The target was alkyl hydroperoxide reductase subunit C-like protein.

Target sequence: MADSRILHPRPEGRDFRKVKVGDTAPDFSLKDQNGEEFKLSDYRGKKVLLSFHPLAWTSICAQQMRDLERNYRRFEELNVVPVGISVDSVPCKKAWADHLGLRKLRILSDFWPHGKVAKLYGVFRESNGFSERANIIVDEEGKIVFVKVYPIRELPGIEEILKFLEK

Starting binder sequence: SEDEFMRELEEASIEPRKDENGRFYEVVYVKSRRQAERVVRFYRRYMPAVDAEIAEEGGRLVVRLRFREDR

Here is the predicted structure of the unmutated complex.
Amino acid sequence: MADSRILHPRPEGRDFRKVKVGDTAPDFSLKDQNGEEFKLSDYRGKKVLLSFHPLAWTSICAQQMRDLERNYRRFEELNVVPVGISVDSVPCKKAWADHLGLRKLRILSDFWPHGKVAKLYGVFRESNGFSERANIIVDEEGKIVFVKVYPIRELPGIEEILKFLEK
Amino acid sequence: SEDEFMRELEEASIEPRKDENGRFYEVVYVKSRRQAERVVRFYRRYMPAVDAEIAEEGGRLVVRLRFREDR
Repeated sequence: MADSRILHPRPEGRDFRKVKVGDTAPDFSLKDQNGEEFKLSDYRGKKVLLSFHPLAWTSICAQQMRDLERNYRRFEELNVVPVGISVDSVPCKKAWADHLGLRKLRILSDFWPHGKVAKLYGVFRESNGFSERANIIVDEEGKIVFVKVYPIRELPGIEEILKFLEK
Repeated sequence: SEDEFMRELEEASIEPRKDENGRFYEVVYVKSRRQAERVVRFYRRYMPAVDAEIAEEGGRLVVRLRFREDR
């Protein structure tokens, strides 16, 4: 019954499983709330925190982004670039960033192709059309060094992430 | 095409609003009922956790988006 842990690729052989520690992080380019490109491979030499969340304008997602913004200086001191990622459109991200008072944090739009980056990282929830809540850290050479998926209704602890980064 | 529609959405004017219960929603300003219907169809297909509704506000046609991560 529990015979094997075989990868079950999507049609045409594509692998859709969640990324794991040790993987090369899939590269991507997304626009932020100001329509400016963020390309992951441009950030070699720094760690990147990819902070996925389901949607804009909801309370836990808002607090998740506020925690990143409030601690932005600590991320800079650790040579880390944090970004928020959700499937919401660029205009939605702009209105939401203005509402949240984001000054430094970039929030990236995985809107079209819909959820493509969440799918690449294996954190897309097909039935809901949005991502899991997840923190993934990519190191200075583009390798994944941290992966955690949280229950949708759980606020990720910011000190957990900062303690990991301070090691 | 979907790419043309996506460019239209990226250029759309959006205004955040707060309802009587203190929950946020967005008002998306559209240029026509055809565009409004395309916006609604997009959210129904790809983002069903976001309720999309066509409405009129101050003589302008809009789509209201209500974000329901718990649905």

Every structure and effect described here was computed by prediction, not measured.

Relative to the starting binder, Met6Lys+Tyr46Arg+Glu69Lys greatly weakened the predicted association. Met6 had rested on target Phe111 and Trp112, Tyr46 on target Trp112 and His114, and Glu69 on target Thr58. The variant could not be placed reliably, so its contacts were unknown, though positive charges may have suited that aromatic patch poorly. The starting binder remained the current lead.

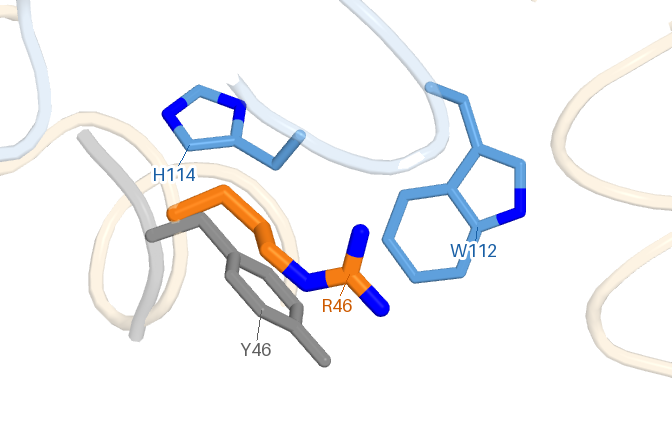
Tyr46Arg laid onto the earlier pose beside target Trp112 and His114, with the old side chain gray, the new one orange and target residues blue. Throughout, dashed lines are the polar contacts of just the one model drawn; the description keeps to bonds found in a majority of the models.

The interface modelled for Ala49Gly+Phe67Pro was far worse than that of the current lead. Gly49 exchanged packing on target Phe130 for a backbone hydrogen bond with target Asn128. In the binder's fourth strand, Phe67 had covered target Ala56, Trp57 and Cys92, whereas proline met Leu55 and Thr58. Either loss of nonpolar surface could have been responsible.

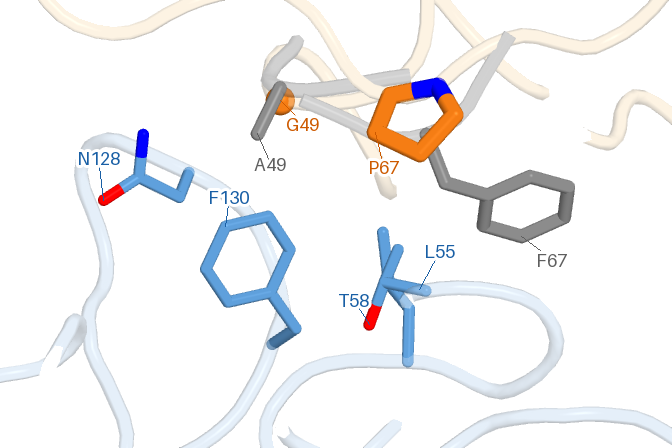
Phe67Pro and Ala49Gly near target Leu55, Thr58, Asn128 and Phe130, with the old binder laid onto the new pose.

Glu2Asp+Tyr46His seemed not to matter for predicted binding. Histidine, another aromatic ring, preserved the packing on target Trp112 and His114 and the backbone hydrogen bond to the latter. The shorter Asp2 lost contact with target Trp112, apparently at little cost.

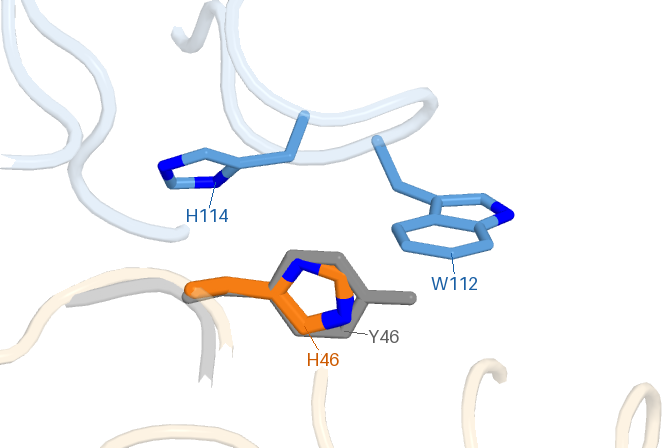
Tyr46His beside target Trp112 and His114.

Compared with the current lead, Glu2Asp+Ile14Gln left the computed association about the same. Asp2 only grazed target Trp112. The binder's loop residue Ile14 had touched target Pro91 and Cys92, and glutamine kept just the first, suggesting that this position could accept a polar side chain.

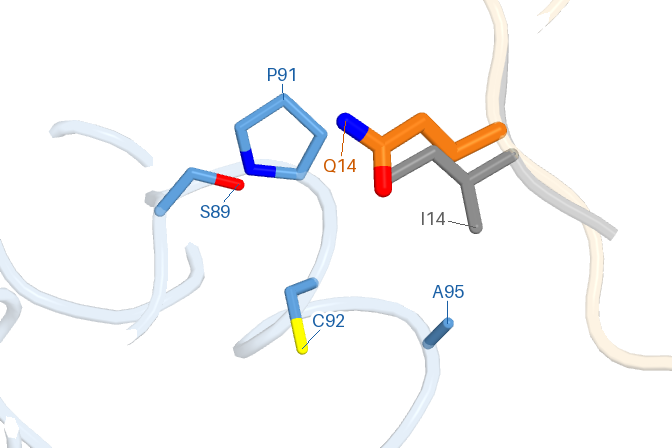
Ile14Gln near target Ser89, Pro91, Cys92 and Ala95.

For Glu10Gln+Glu26Leu, the predicted interface was better than that of the current lead. In the binder's first helix, Gln10 gave up a salt bridge with target Lys31, settled against target Ser89, Val90 and Phe111, and hydrogen bonded to the Val90 backbone. In the second strand, Leu26 lost a hydrogen bond to target Trp57 but still lay against it and Cys92. Removing charges beside a largely nonpolar surface plausibly helped, though neither mutation was tested alone. This variant became the current lead.

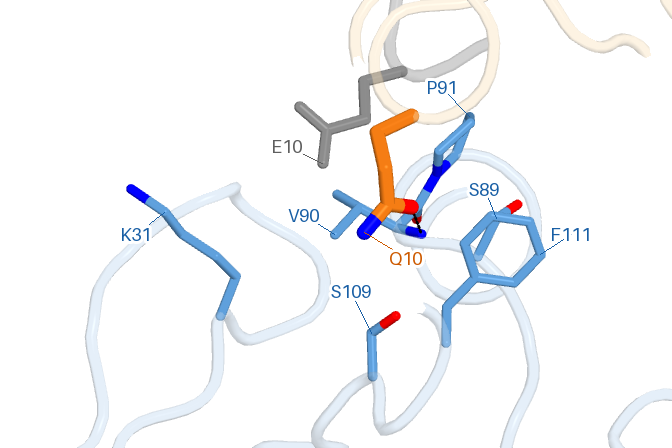
Glu10Gln among target Lys31, Ser89, Val90 and Phe111.

Gln10Ile+Tyr46His+Phe67Leu appeared to hurt predicted binding badly. Ile10 kept none of glutamine's contacts, and Leu67 left target Ala56, Trp57 and Cys92 to brush Leu55 and Phe130. The binder shifted, drawing its Met47 off target Asp88 and Phe111. His46 held its contacts and had been tolerated earlier, making the other two mutations likelier causes.

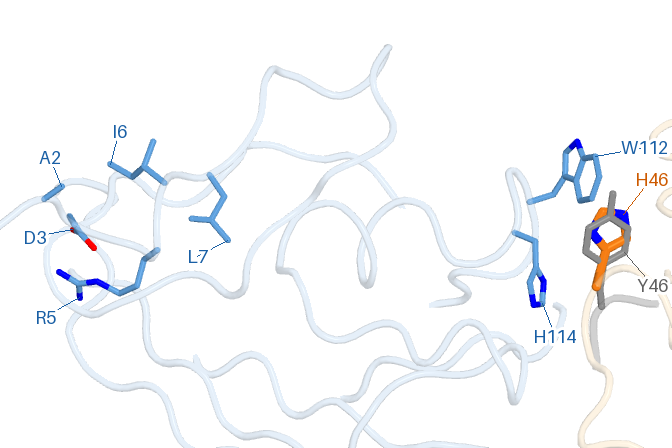
Tyr46His with target Trp112, His114 and residues near the target's N terminus.

Relative to the current lead, Glu2Asp+Leu26Arg+Glu37Asp sharply weakened the modelled association. Arg26 stayed against target Trp57 and Cys92 and added a salt bridge with Asp88, but the pose moved and binder Gln10 lost target Ser89 and Val90. Neither new aspartate made steady contact. The salt bridge may not have repaid the cost of burying a long, charged side chain.

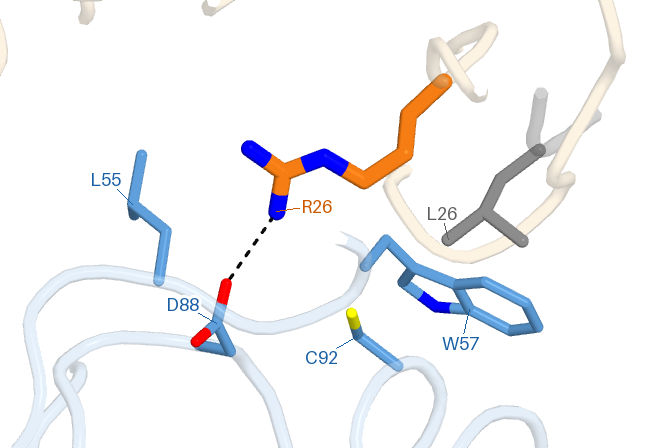
Leu26Arg near target Leu55, Trp57, Asp88 and Cys92.

The computed interface for Gln10Thr+Met47Trp+Arg71Gln fell far below that of the current lead. Thr10 retained only target Phe111, Trp47 kept target Val87, Phe111 and His114 but lost Asp88, and Gln71 dropped a backbone hydrogen bond to target Arg153. The pose shifted, perhaps to accommodate the bulky tryptophan, and binder Ala49 and Val50 came away from target Phe130 and Leu55.

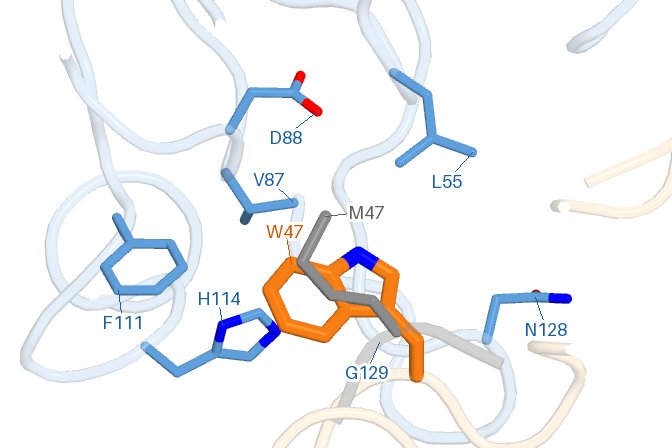
Met47Trp among target Val87, Asp88, Phe111 and His114.

Leu26Phe+Arg38Tyr+Phe67His looked very harmful to predicted binding. Phe26 kept target Trp57 but not Cys92, and the more polar His67 traded target Ala56, Trp57 and Cys92 for Leu55. Binder Gln10 also lost target Ser89 and Val90, while position 38 stayed out of contact. Poorer nonpolar coverage around target Trp57 was one possible cause.

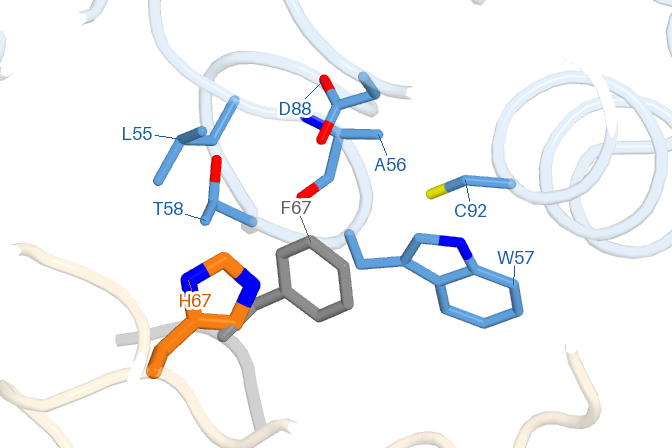
Phe67His near target Leu55, Ala56, Trp57 and Cys92.

Against the current lead, Met6Ala+Val28Ile+Arg71Tyr strengthened the predicted association. At the binder's C terminus, Arg71 had offered only a backbone hydrogen bond to target Arg153. Tyr71 nestled against target Pro54, Leu55, Thr58 and Phe130, while its backbone hydrogen bonded to target Arg133 and the backbones of Ile60 and Cys61. An aromatic ring suits such a mostly nonpolar surface and may have positioned the main chain for those bonds.

Ala6 still touched target Trp112, and Ile28 made no steady contact. Binder Ala49 gained a backbone hydrogen bond with target Asn128, while binder Gln10 lost target Ser89 and Val90. The largest change in contacts was at the tyrosine, but its contribution was not isolated. All three mutations were carried forward in the current lead.

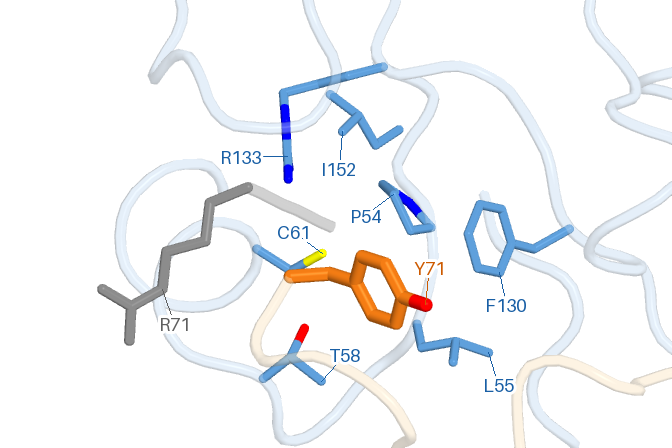
Arg71Tyr near target Pro54, Leu55, Thr58, Cys61, Phe130 and Arg133, with the old binder laid onto the new pose.

The interface predicted for Glu11Lys+Ile14Leu was about equal to that of the current lead. Leucine reproduced isoleucine's packing on target Pro91 and Cys92. Binder position 11 only skimmed target Pro91 with either charge, which probably explained why the reversal was tolerated.

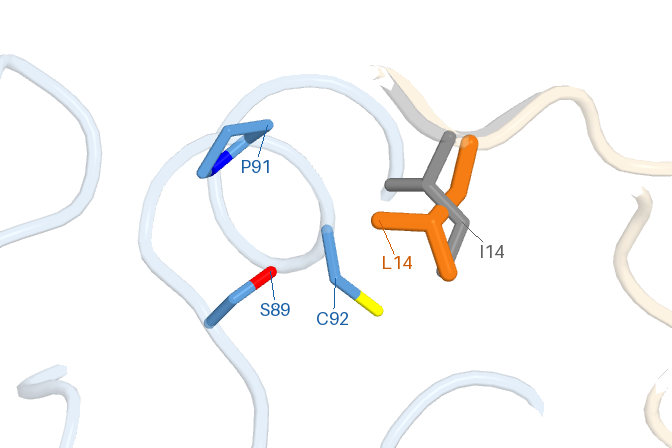
Ile14Leu beside target Ser89, Pro91 and Cys92.

Glu11Lys+Val50Ile+Phe67Pro seemed to make little difference to modelled binding. Lys11 remained peripheral, Ile50 kept target Leu55, and Pro67 held target Leu55 and Thr58 while losing Trp57. Proline here had earlier accompanied a large loss. Ala49Gly may have caused that loss, or binder Tyr71 may since have made the phenylalanine less necessary.

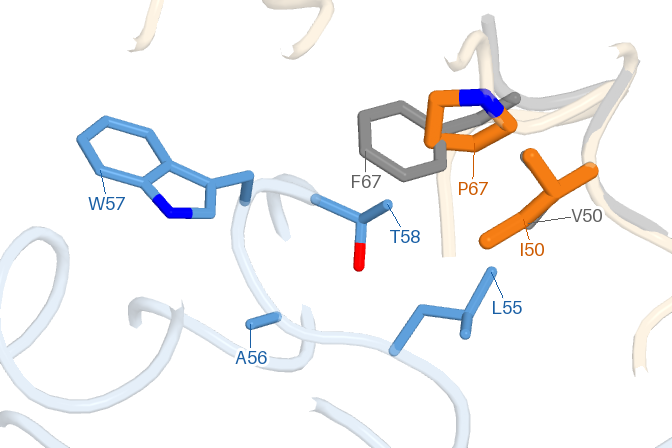
Phe67Pro and Val50Ile near target Leu55, Ala56, Trp57 and Thr58.

Relative to the current lead, Ile14Leu+Ser32Thr+Phe67Pro did not appreciably alter the predicted association. Leu14 kept target Cys92 but not Pro91, and Thr32 made no steady contact. Pro67 again lay on target Leu55 and Thr58, suggesting that its tolerance had not depended on Val50Ile.

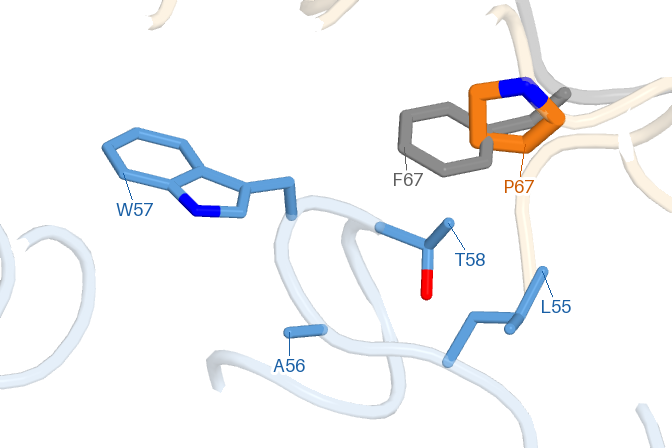
Phe67Pro beside target Leu55, Ala56, Trp57 and Thr58.

For Ala6Ser+Ala12Gly+Glu69Asn, the computed interface roughly matched that of the current lead. Ser6 added a hydrogen bond to target Trp112, and Gly12 stayed marginal. Asn69 replaced a salt bridge to target Arg153 with backbone hydrogen bonds to target Ser59, while binder Asp70 lost its own bonds to that serine. These polar exchanges may have cancelled out.

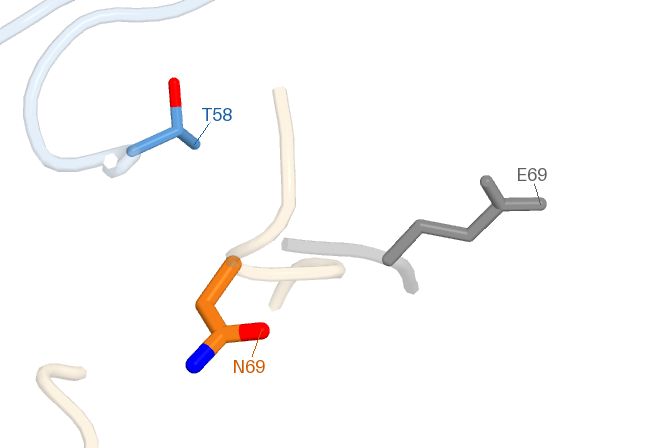
Glu69Asn near target Thr58, with the old binder laid onto the new pose.

Asp3Leu+Phe24Leu+Tyr46Arg appeared to damage predicted binding severely. Leu3 replaced a hydrogen bond to target Trp112 with packing, and Leu24 kept target Trp57 but no longer reached His99. Arg46 retained tyrosine's contacts. These modest changes did not explain so large a loss, although both variants containing Arg46 fared badly.

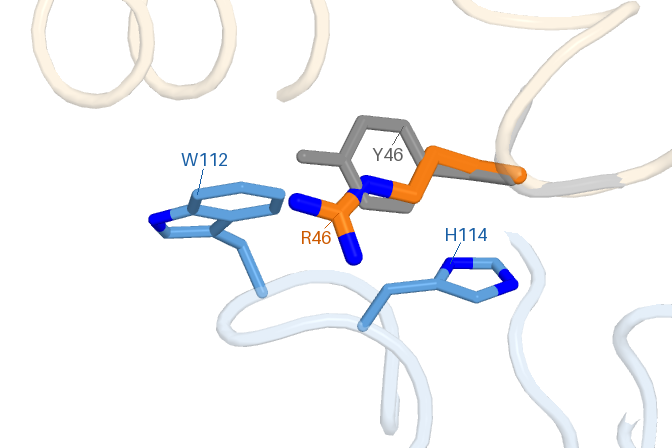
Tyr46Arg beside target Trp112 and His114.

Compared with the current lead, Ala12Lys+Phe24Met+Asp70Ser left the modelled association essentially unchanged. Unlike leucine, the longer Met24 spanned both target Trp57 and His99, so reach may have mattered more than aromaticity. Ser70 lost aspartate's hydrogen bonds to target Ser59, binder Gln10 regained its bond to target Val90, and Lys12 hardly met the target.

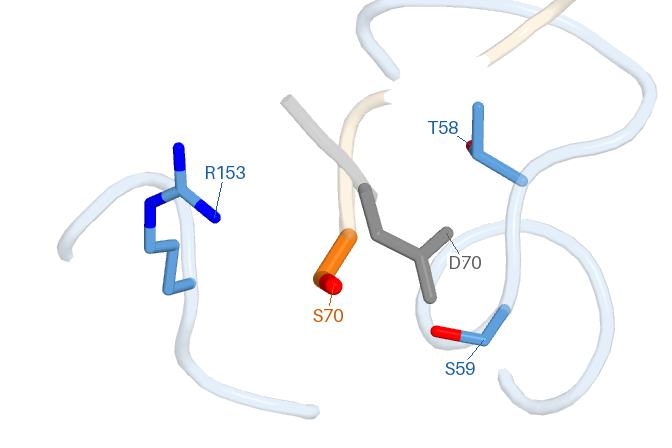
Asp70Ser near target Thr58, Ser59 and Arg153.

The interface expected for Leu26Trp+Phe67Tyr was worse than that of the current lead. Trp26 still lay on target Trp57, and Tyr67 kept phenylalanine's packing while adding a hydrogen bond to the backbone of target Ala56. The contacts did not account for the decline, though two enlarged side chains could have crowded this region.

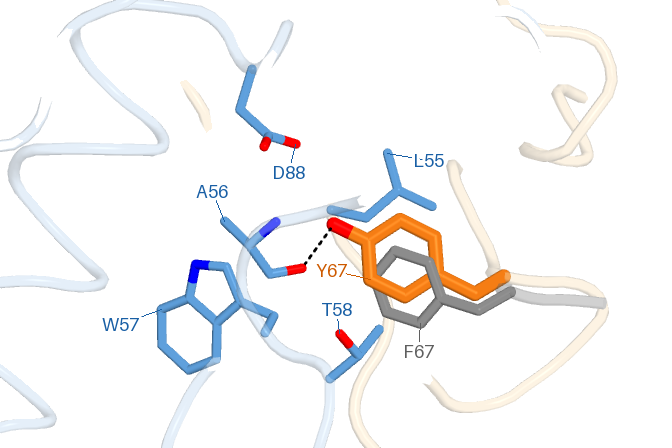
Phe67Tyr among target Leu55, Ala56, Trp57, Thr58 and Asp88.

Gln10Val+Phe67Leu+Tyr71Val seemed to hurt computed binding greatly. Val10 still touched target Phe111, but Leu67 made only glancing contacts. Of tyrosine's target partners, Val71 kept just Phe130, and its backbone bonded to Arg153 instead of Ile60, Cys61 and Arg133. Binder Glu69 also lost its salt bridge, consistent with the smaller side chains loosening the whole C-terminal segment.

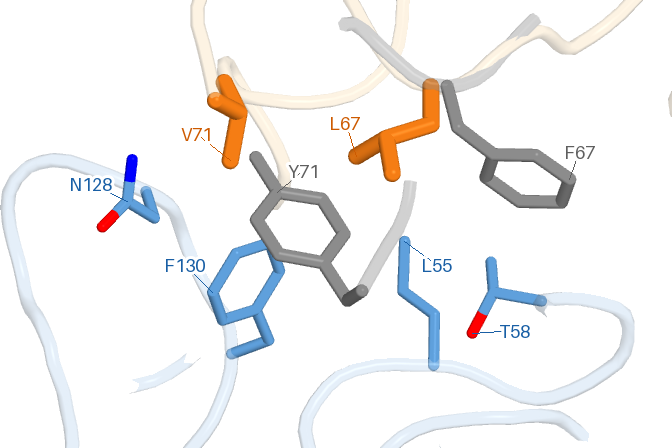
Tyr71Val and Phe67Leu near target Leu55, Thr58, Asn128 and Phe130, with the old binder laid onto the new pose.

Relative to the current lead, Asp3Leu+Val50Ala weakened the predicted association. Leu3 again gave up the hydrogen bond to target Trp112, and Ala50, in the binder's third strand, no longer reached target Leu55 as valine and isoleucine had. Either loss could have contributed.

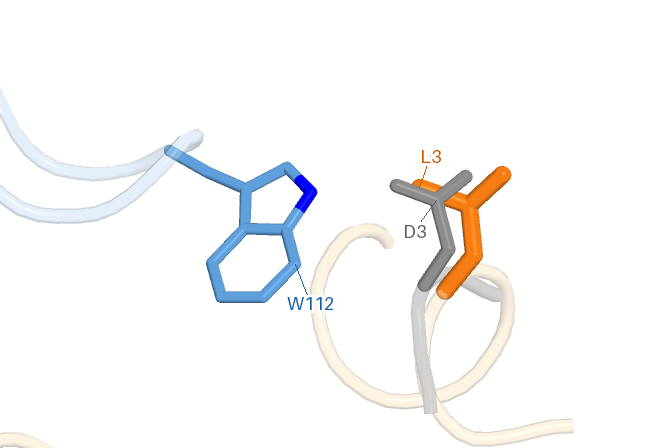
Asp3Leu beside target Trp112.

The best design overall carried Met6Ala+Glu10Gln+Glu26Leu+Val28Ile+Arg71Tyr. Its interface was modelled with confidence and predicted to be far better than that of the starting binder.

Final binder sequence: SEDEFARELQEASIEPRKDENGRFYLVIYVKSRRQAERVVRFYRRYMPAVDAEIAEEGGRLVVRLRFREDY

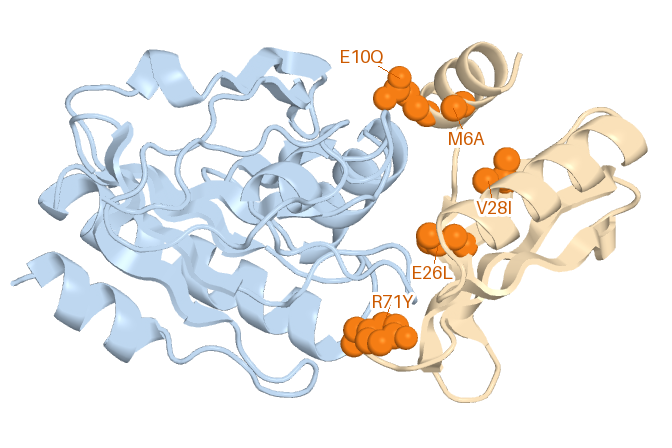
The final complex, with the target pale blue, the binder pale orange and side chains that differ from the start as orange spheres.

The predictions favored a binder that covered the target's exposed nonpolar and aromatic residues with uncharged side chains of fitting size. Around target Trp57, that meant leucine at binder position 26 and phenylalanine or methionine at 24. Around target Leu55 and Phe130, it meant binder Tyr71 with its backbone hydrogen bonds, alanine at 49, and valine or isoleucine at 50. Phenylalanine suited position 67, with proline tolerated once Tyr71 was present. Along target Phe111, Trp112 and His114, the favored binder offered Gln10, Met47 and tyrosine or histidine at 46, supported by a hydrogen bond from Asp3 and by the unmutated Leu9 and Phe42. Binder positions 2, 11, 12, 14 and 70 tolerated the changes tried in at least one variant.

The predictions disfavored variants with arginine at 26 or 46, large rings at 26 or 47, beta-branched residues at 10, leucine at 3 or 24, leucine, histidine or tyrosine at 67, or smaller side chains at 49, 50 or 71. Because mutations always came in groups, each of these preferences was an inference, and an added salt bridge or hydrogen bond was no guarantee of better predicted binding.